The target was a DUF424 domain-containing protein from unclassified Theionarchaea.

Target sequence: MDIYVRTIKTATEVLVAACDADLLGKTFEENDLTLEVKSDFYGGDCIALQACDHLFTEATILNLVGEKVVRKAVELGLVNPQNILKIGATVHAQMVRL

Starting minibinder: MKRKIDVTDEILKALEEIAEKFNEKVDKKKVKRFLRKFRKKKKEFTDDEIKQFFLNLVNFFFPPKITAEEYLKIVSAAQEFIRALLKKR

Predicted starting complex, target first:
Amino acid sequence: MDIYVRTIKTATEVLVAACDADLLGKTFEENDLTLEVKSDFYGGDCIALQACDHLFTEATILNLVGEKVVRKAVELGLVNPQNILKIGATVHAQMVRL
Amino acid sequence: MKRKIDVTDEILKALEEIAEKFNEKVDKKKVKRFLRKFRKKKKEFTDDEIKQFFLNLVNFFFPPKITAEEYLKIVSAAQEFIRALLKKR
């Protein structure tokens, strides 16, 4: 079970953008919202879902699309399930440390 | 309600300031429609809910040409406005 993960680090932040691998390049719509799973954004390294724990835990900013990556982030205590946004046939979640 | 409008106006102003900083345009009509739905859900919001709502606005109203690097800069700017907004409460 594979995911795409892009990591960008600065002196103060660690952005991790990830999606379920089968969603890359797809667009989901619901009402006024459009979620495009862009390769330029999410299309980083392809890794096994089981290998993502350290990457997600290190993040100060998470941006996730897909049931698998979002469920993993909930299991790790990084995403509150009440903050998961449903858009068409997929889910999206963000976490930002303040 | 005036408190709802004041919070909405502050959020819209912050989003416009971030957009100007990054040479992006905000579709005010679309944002106001989204904010109206937020207010309909309930009358009082926790700090976490306000934060998540603002993050959703950033994610969906800075359009799909944003790279991960640009998103990081925008979210970093948004953190500063969110902190300031929540301190006023």
């Amino acid at each position: 079970m594979d995911i795409y993960v892009r990591t960008i680090k600065t002196a103060t932040e660690v952005l991790v953008a990830a999606c379920d691998a089968d969603l890359l390049g797809k667009t989901f719509e619901e009402n006024d919202l459009t979620l495009e799973v862009k390769s330029d954004f999410y299309g980083g390294d392809c890794i096994a879902l089981q290998a993502c724990d350290h990457l997600f835990t290190e993040a100060t900013i998470l941006n996730l699309v897909g049931e698998k990556v979002v469920r993993k982030a909930v299991e790790l205590g990084l995403v509150n399930p009440q903050n998961i946004l449903k858009i068409g046939a997929t889910v999206h979640a963000q976490m930002v440390r303040l | 309600m005036k408190r709802k409008i004041d919070v909405t106006d502050e959020i819209l102003k912050a989003l416009e300031e971030i957009a100007e900083k990054f040479n992006e345009k905000v579709d005010k009509k679309k944002v106001k429609r989204f904010l109206r739905k937020f207010r309909k859900k309930k009358k009082e919001f926790t700090d976490d809910e306000i934060k998540q709502f603002f993050l959703n606005l950033v994610n969906f109203f800075f359009p799909p040409k944003i790279t991960a690097e640009e998103y990081l800069k925008i979210v970093s700017a948004a953190q500063e406005f969110i902190r300031a907004l929540l301190k006023k409460r």

All structures and binding outcomes here were predicted by computation, not measured.

With Ser76 to Lys in the binder's fourth helix, the predicted hold on the target stayed about the same. Serine had only grazed target Glu13, whereas lysine formed a salt bridge with it and a hydrogen bond to target Thr12. Such polar bonds may barely repay the cost of displacing water. The starting sequence remained the working design.

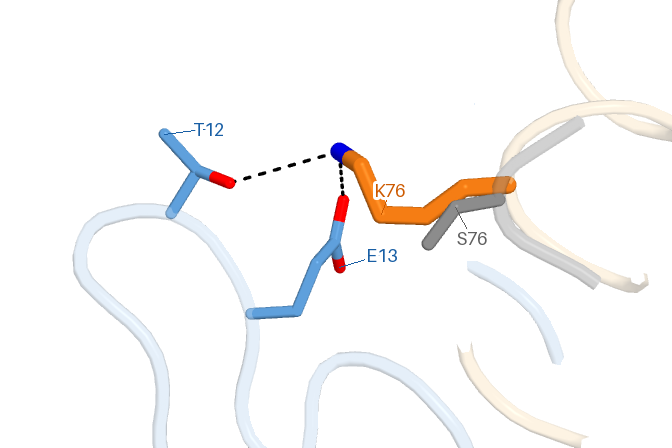
Ser76 to Lys beside target Thr12 and Glu13, with the old side chain gray, the new one orange and target residues blue. These views use one predicted model apiece and draw its polar contacts as dashes; only those that persist from model to model count as bonds in the text.

Under Leu55 to Ser, Thr67 to Leu and Tyr71 to Phe, predicted binding was far worse, and the binder could not be placed reliably. Binder Leu55 had packed against target Val96, and binder Tyr71 had hydrogen-bonded to target Asn63 and Gln94. Serine offers little nonpolar surface and phenylalanine lacks the hydroxyl, so either could have hurt, as could the loop substitution at 67. None was kept.

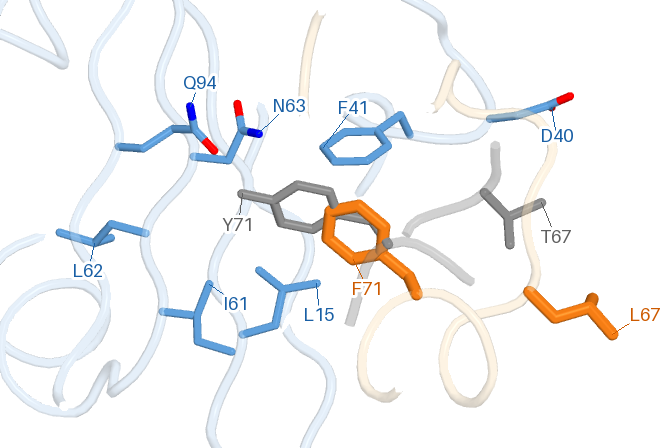
Tyr71 to Phe and Thr67 to Leu, laid onto the earlier pose, near target Phe41, Asn63 and Gln94.

The computed consequence of Gln52 to Asn, Phe60 to Tyr and Ile66 to Ala was largely preserved binding. Binder Asn52 still met target Asn83, and loop position 66 stayed peripheral. Tyr60, in the binder's third helix, lay against target Leu33, Leu35 and Leu85 and hydrogen-bonded to His92, suggesting that this patch accepted either aromatic ring. The working design was unchanged.

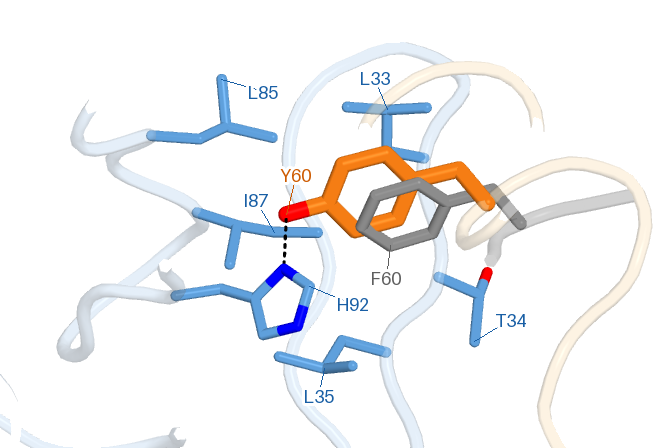
Phe60 to Tyr among target Leu33, Leu35, Leu85 and His92.

For Lys37 to Ile, Leu55 to Ile and Ala68 to Gly, the predicted effect on binding was strongly unfavorable. Binder position 37 lost its salt bridge to target Asp32, position 55 its backbone hydrogen bond to target Gln94, and position 68 most of its contact with target Phe41. Glycine also tends to destabilize helices. The causes could not be separated, and the design was dropped.

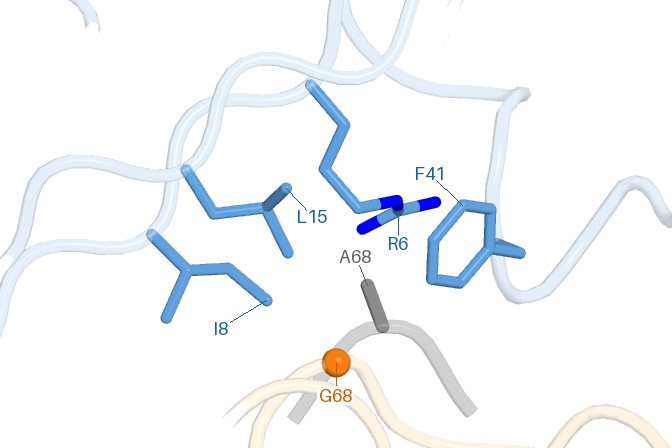
Ala68 to Gly near target Ile8, Leu15 and Phe41.

Phe34 to Lys, Lys51 to Ala, Leu55 to Glu and Tyr71 to Arg brought a large loss in predicted complex formation, leaving no dependable bound arrangement. Binder Phe34, Leu55 and Tyr71 had covered target Leu33, Val96 and Phe41, respectively. Charged replacements probably suited these nonpolar surfaces poorly, and the set was discarded.

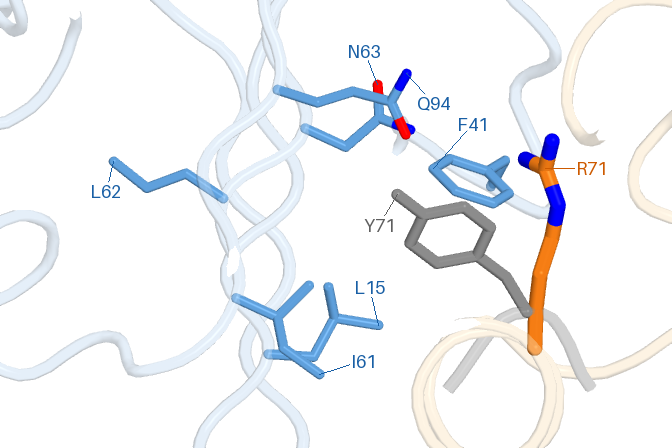
Tyr71 to Arg, laid onto the earlier pose, near target Leu15, Phe41 and Asn63.

With Glu69 to Met present, the binder's modelled grip was about as before. Both side chains rested on target Ile8, so a more hydrophobic residue apparently added little there. Glutamate was retained.

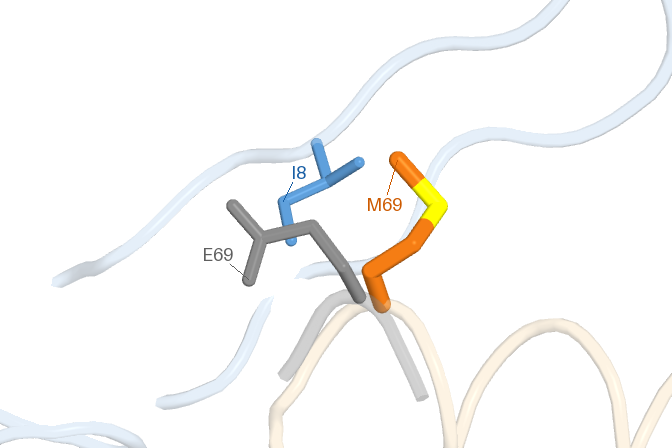
Glu69 to Met beside target Ile8.

Under Lys30 to Arg, Phe34 to His, Asp48 to Asn and Tyr71 to Met, computed binding was far worse, and the binder's placement became uncertain. Methionine could reproduce neither the tyrosine's ring packing against target Leu15 and Phe41 nor its hydroxyl bonds. Binder Phe34 and Asp48 had also engaged the target, at Leu33 and Asn83, so position 71 was only one suspect. All were rejected.

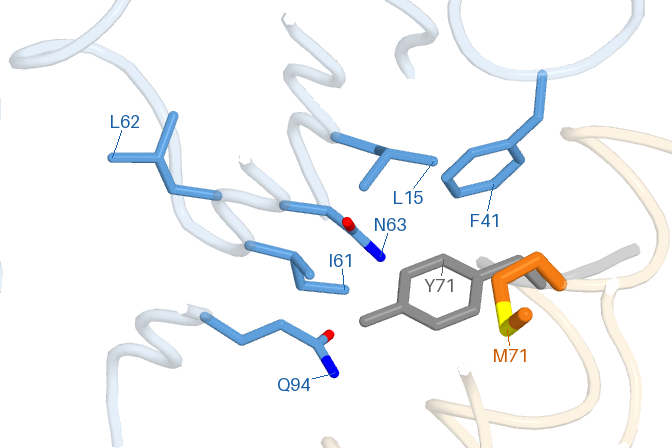
Tyr71 to Met near target Leu15, Phe41, Asn63 and Gln94.

The predicted consequence of Phe60 to Tyr, Lys65 to His and Gln79 to Asp was weakened binding. Binder Gln79 had lain against target Val96 and Leu98 and bonded to the Arg97 backbone, whereas the shorter, acidic aspartate made no lasting contact. Because tyrosine at 60 had been tolerated earlier and position 65 hardly reached the target, the aspartate seemed the likeliest cause. The working design stood.

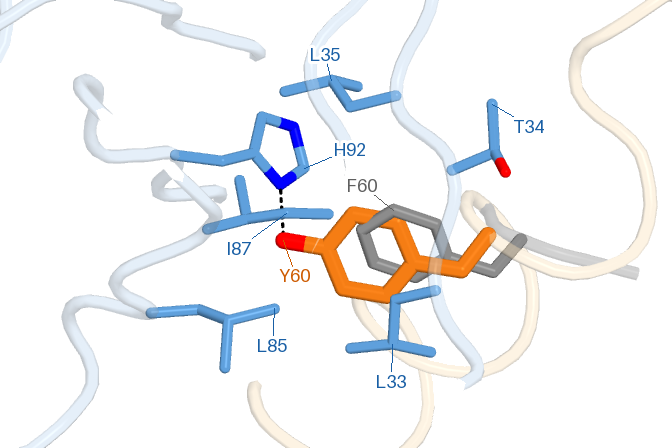
Phe60 to Tyr with target Leu33, Leu35, Ile87 and His92.

For Gln79 to Lys, the predicted effect on binding was favorable. Lysine kept this fourth-helix position's contacts with target Val96, Arg97 and Leu98 and added a salt bridge to target Glu13, which binder Ser76 now also engaged. Its long hydrocarbon stem apparently preserved the packing while delivering a complementary charge. This became the working design.

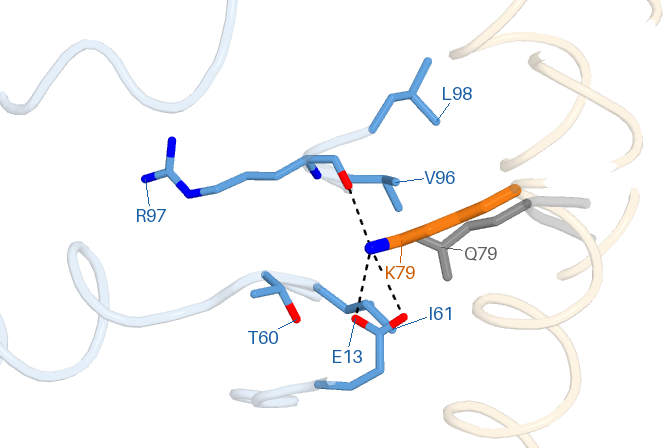
Gln79 to Lys among target Glu13, Val96, Arg97 and Leu98.

Arg39 to Ala, Asn59 to Gln, Ser76 to Lys and Arg89 to Asn produced a gain in predicted complex formation. Binder Gln59 kept the hydrogen bond to target Asn63 and packed against His92 instead of bonding to it. Binder Lys76 reached target Thr12, and binder Phe38 settled against target Leu85, while positions 39 and 89 remained off the interface. Lysine at 76 had made little difference in the starting design, and no single substitution could be credited. All were carried forward.

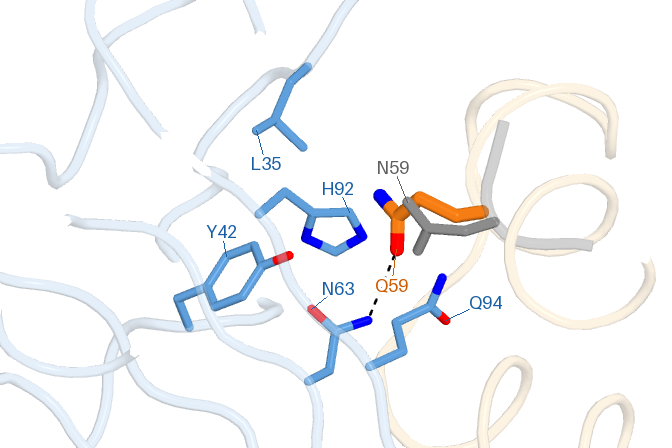
Asn59 to Gln near target Tyr42, Asn63, His92 and Gln94.

With Arg33 to Lys in the binder's second helix, the expected hold on the target scarcely changed. Either residue formed a salt bridge with target Asp32, suggesting that charge mattered more than shape. Arginine stayed.

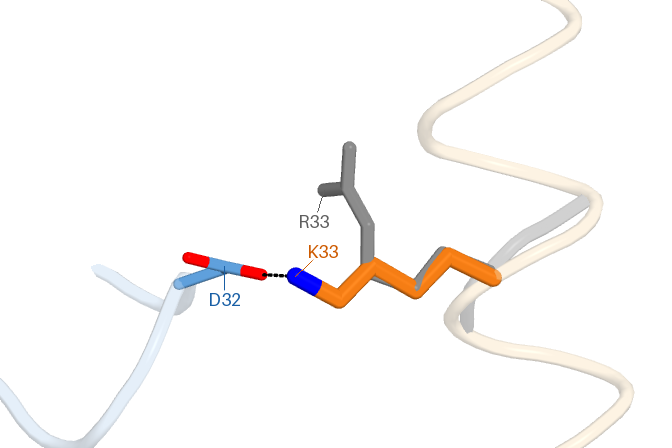
Arg33 to Lys beside target Asp32.

Under Arg33 to Leu, Asp48 to Arg, Lys51 to Ala and Lys76 to Phe, predicted binding was worse. In that order, the substitutions removed the salt bridge to target Asp32 and the hydrogen bonds to target Asn80 and Asn83, the Val96 backbone, and Thr12. These polar links probably mattered collectively, and the design was set aside.

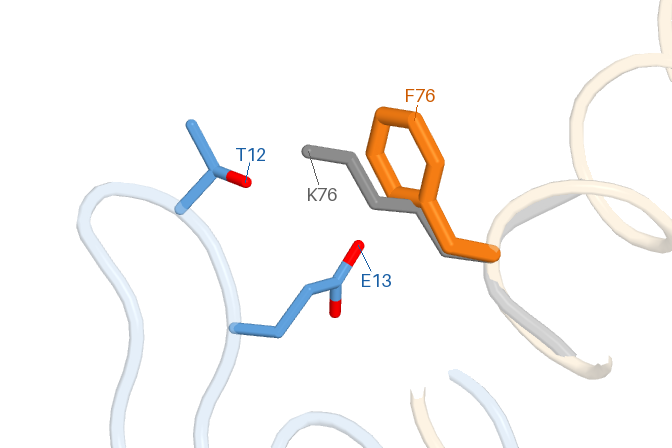
Lys76 to Phe beside target Thr12 and Glu13.

The modelled consequence of Leu86 to Gln was weakened binding. Both residues, late in the binder's fourth helix, only brushed target Leu98, so local contacts did not explain the result. Elsewhere, binder Phe38 lost target Leu85 and binder Asp48 lost target Asn80, perhaps reflecting a shift of the helices. Leucine was kept.

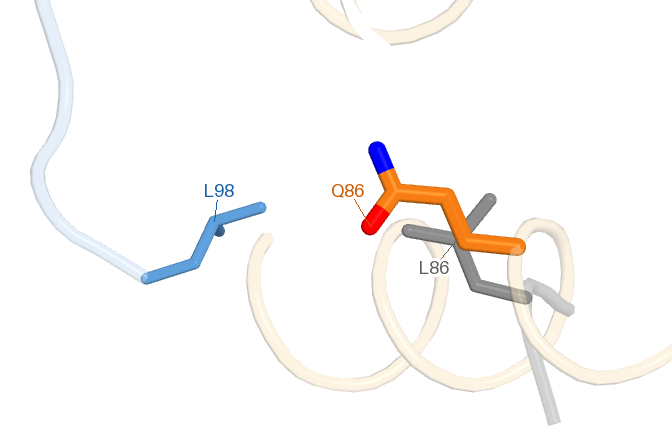
Leu86 to Gln near target Leu98.

For Phe38 to Tyr, Pro63 to Leu and Leu72 to Val, the computed effect on binding was favorable. Binder Tyr38 spanned target Leu33 and Leu85. Unlike the proline, binder Leu63 packed against target Phe41 and made a backbone hydrogen bond to target Lys38, while binder Gln59 gained a bond to target Tyr42. The smaller valine still touched target Glu13 and Leu15 but gave up Ile8 and Thr10. The added contacts plausibly outweighed those lost, and the whole set entered the working design.

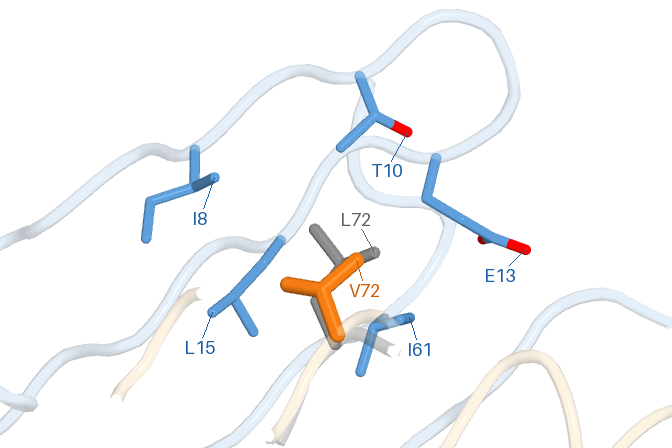
Leu72 to Val near target Ile8, Thr10, Glu13 and Leu15.

Asp48 to Glu, Gln59 to Asp, Phe60 to Glu and Val72 to Pro gave a loss in predicted complex formation. New hydrogen bonds appeared, including those from binder Asp59 to target His92 and Gln94, but glutamate at 60 abandoned target Leu35, Leu85 and Ile87. The polar gains probably could not replace that hydrophobic cover, and proline may have strained the fourth helix. None was adopted.

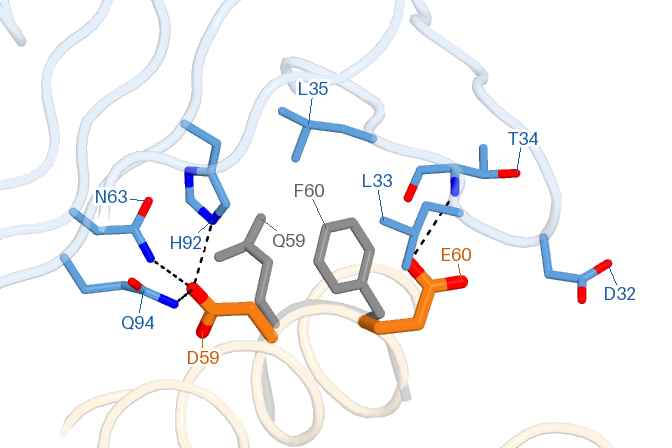
Phe60 to Glu and Gln59 to Asp near target Leu33, Thr34, Asn63 and His92.

With Leu55 to Lys, Leu63 to Met, Ala68 to Leu and Tyr71 to Leu present, the binder's predicted hold loosened greatly. Binder Leu71 still met target Leu15 and Phe41 but could not hydrogen-bond to Asn63 or Gln94. Lysine at 55 brought charge near target Val96, and position 63 lost its bond to target Lys38. Broader packing at 68 evidently did not compensate, and the design was dropped.

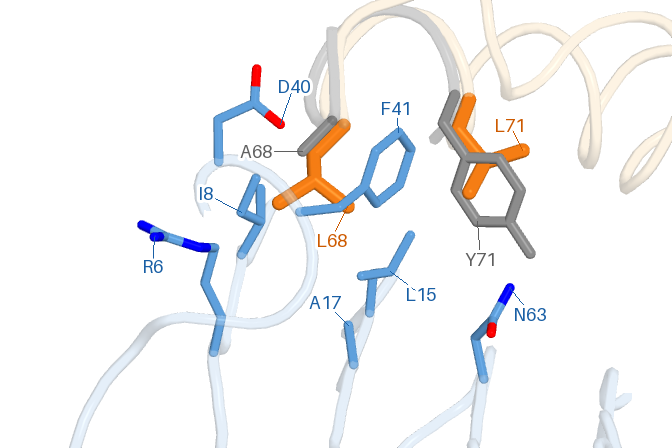
Tyr71 to Leu and Ala68 to Leu near target Ile8, Leu15, Phe41 and Asn63.

Under Val75 to Ile, predicted binding was essentially unaffected. Both residues leaned from the binder's fourth helix onto target Ile61, and the extra carbon found no new partner. Valine remained.

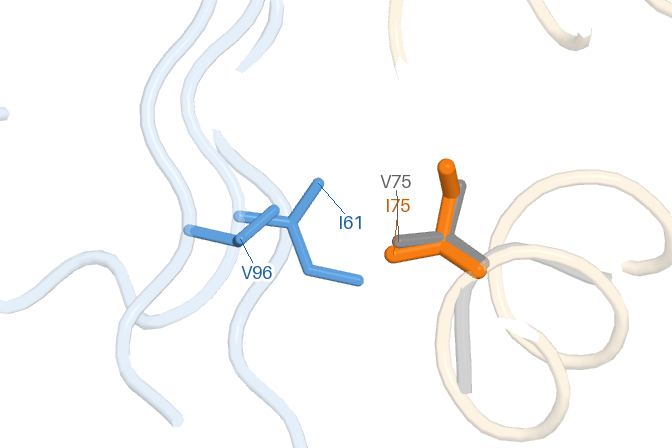
Val75 to Ile near target Ile61 and Val96.

The best design, predicted to bind far better than the start, carried Phe38 to Tyr, Arg39 to Ala, Asn59 to Gln, Pro63 to Leu, Leu72 to Val, Ser76 to Lys, Gln79 to Lys and Arg89 to Asn.

Final sequence: MKRKIDVTDEILKALEEIAEKFNEKVDKKKVKRFLRKYAKKKKEFTDDEIKQFFLNLVQFFFLPKITAEEYVKIVKAAKEFIRALLKKN

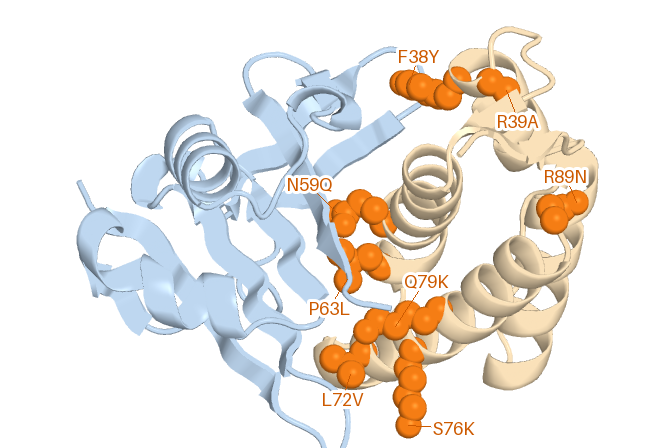
The final complex, with the target pale blue, the binder pale orange and the substituted side chains as orange spheres.

Overall, the predictions favored a hydrophobic interface secured by well-placed polar groups. At binder position 71 they favored tyrosine, which covered target Leu15 and Phe41 while bonding to Asn63 and Gln94, and at 55 leucine, against target Val96. Every design replacing either fared far worse, although neither was changed alone. Aromatic rings at binder positions 38 and 60 suited the patch around target Leu33 and Leu85, and leucine at 63 and alanine at 68 suited target Phe41.

Among polar residues, the clearest predicted gain came from lysine at binder position 79, paired with target Glu13. The favored binder also had a positive charge at 33 for target Asp32, aspartate at 48 for target Asn80 and Asn83, and glutamine at 59 for target Tyr42 and Asn63. The predictions argued against charges at the binder's hydrophobic positions 34, 55 and 60, a short acid at 79, glutamine at 86, and glycine or proline within the fourth helix, though only the substitution at 86 was tested in isolation.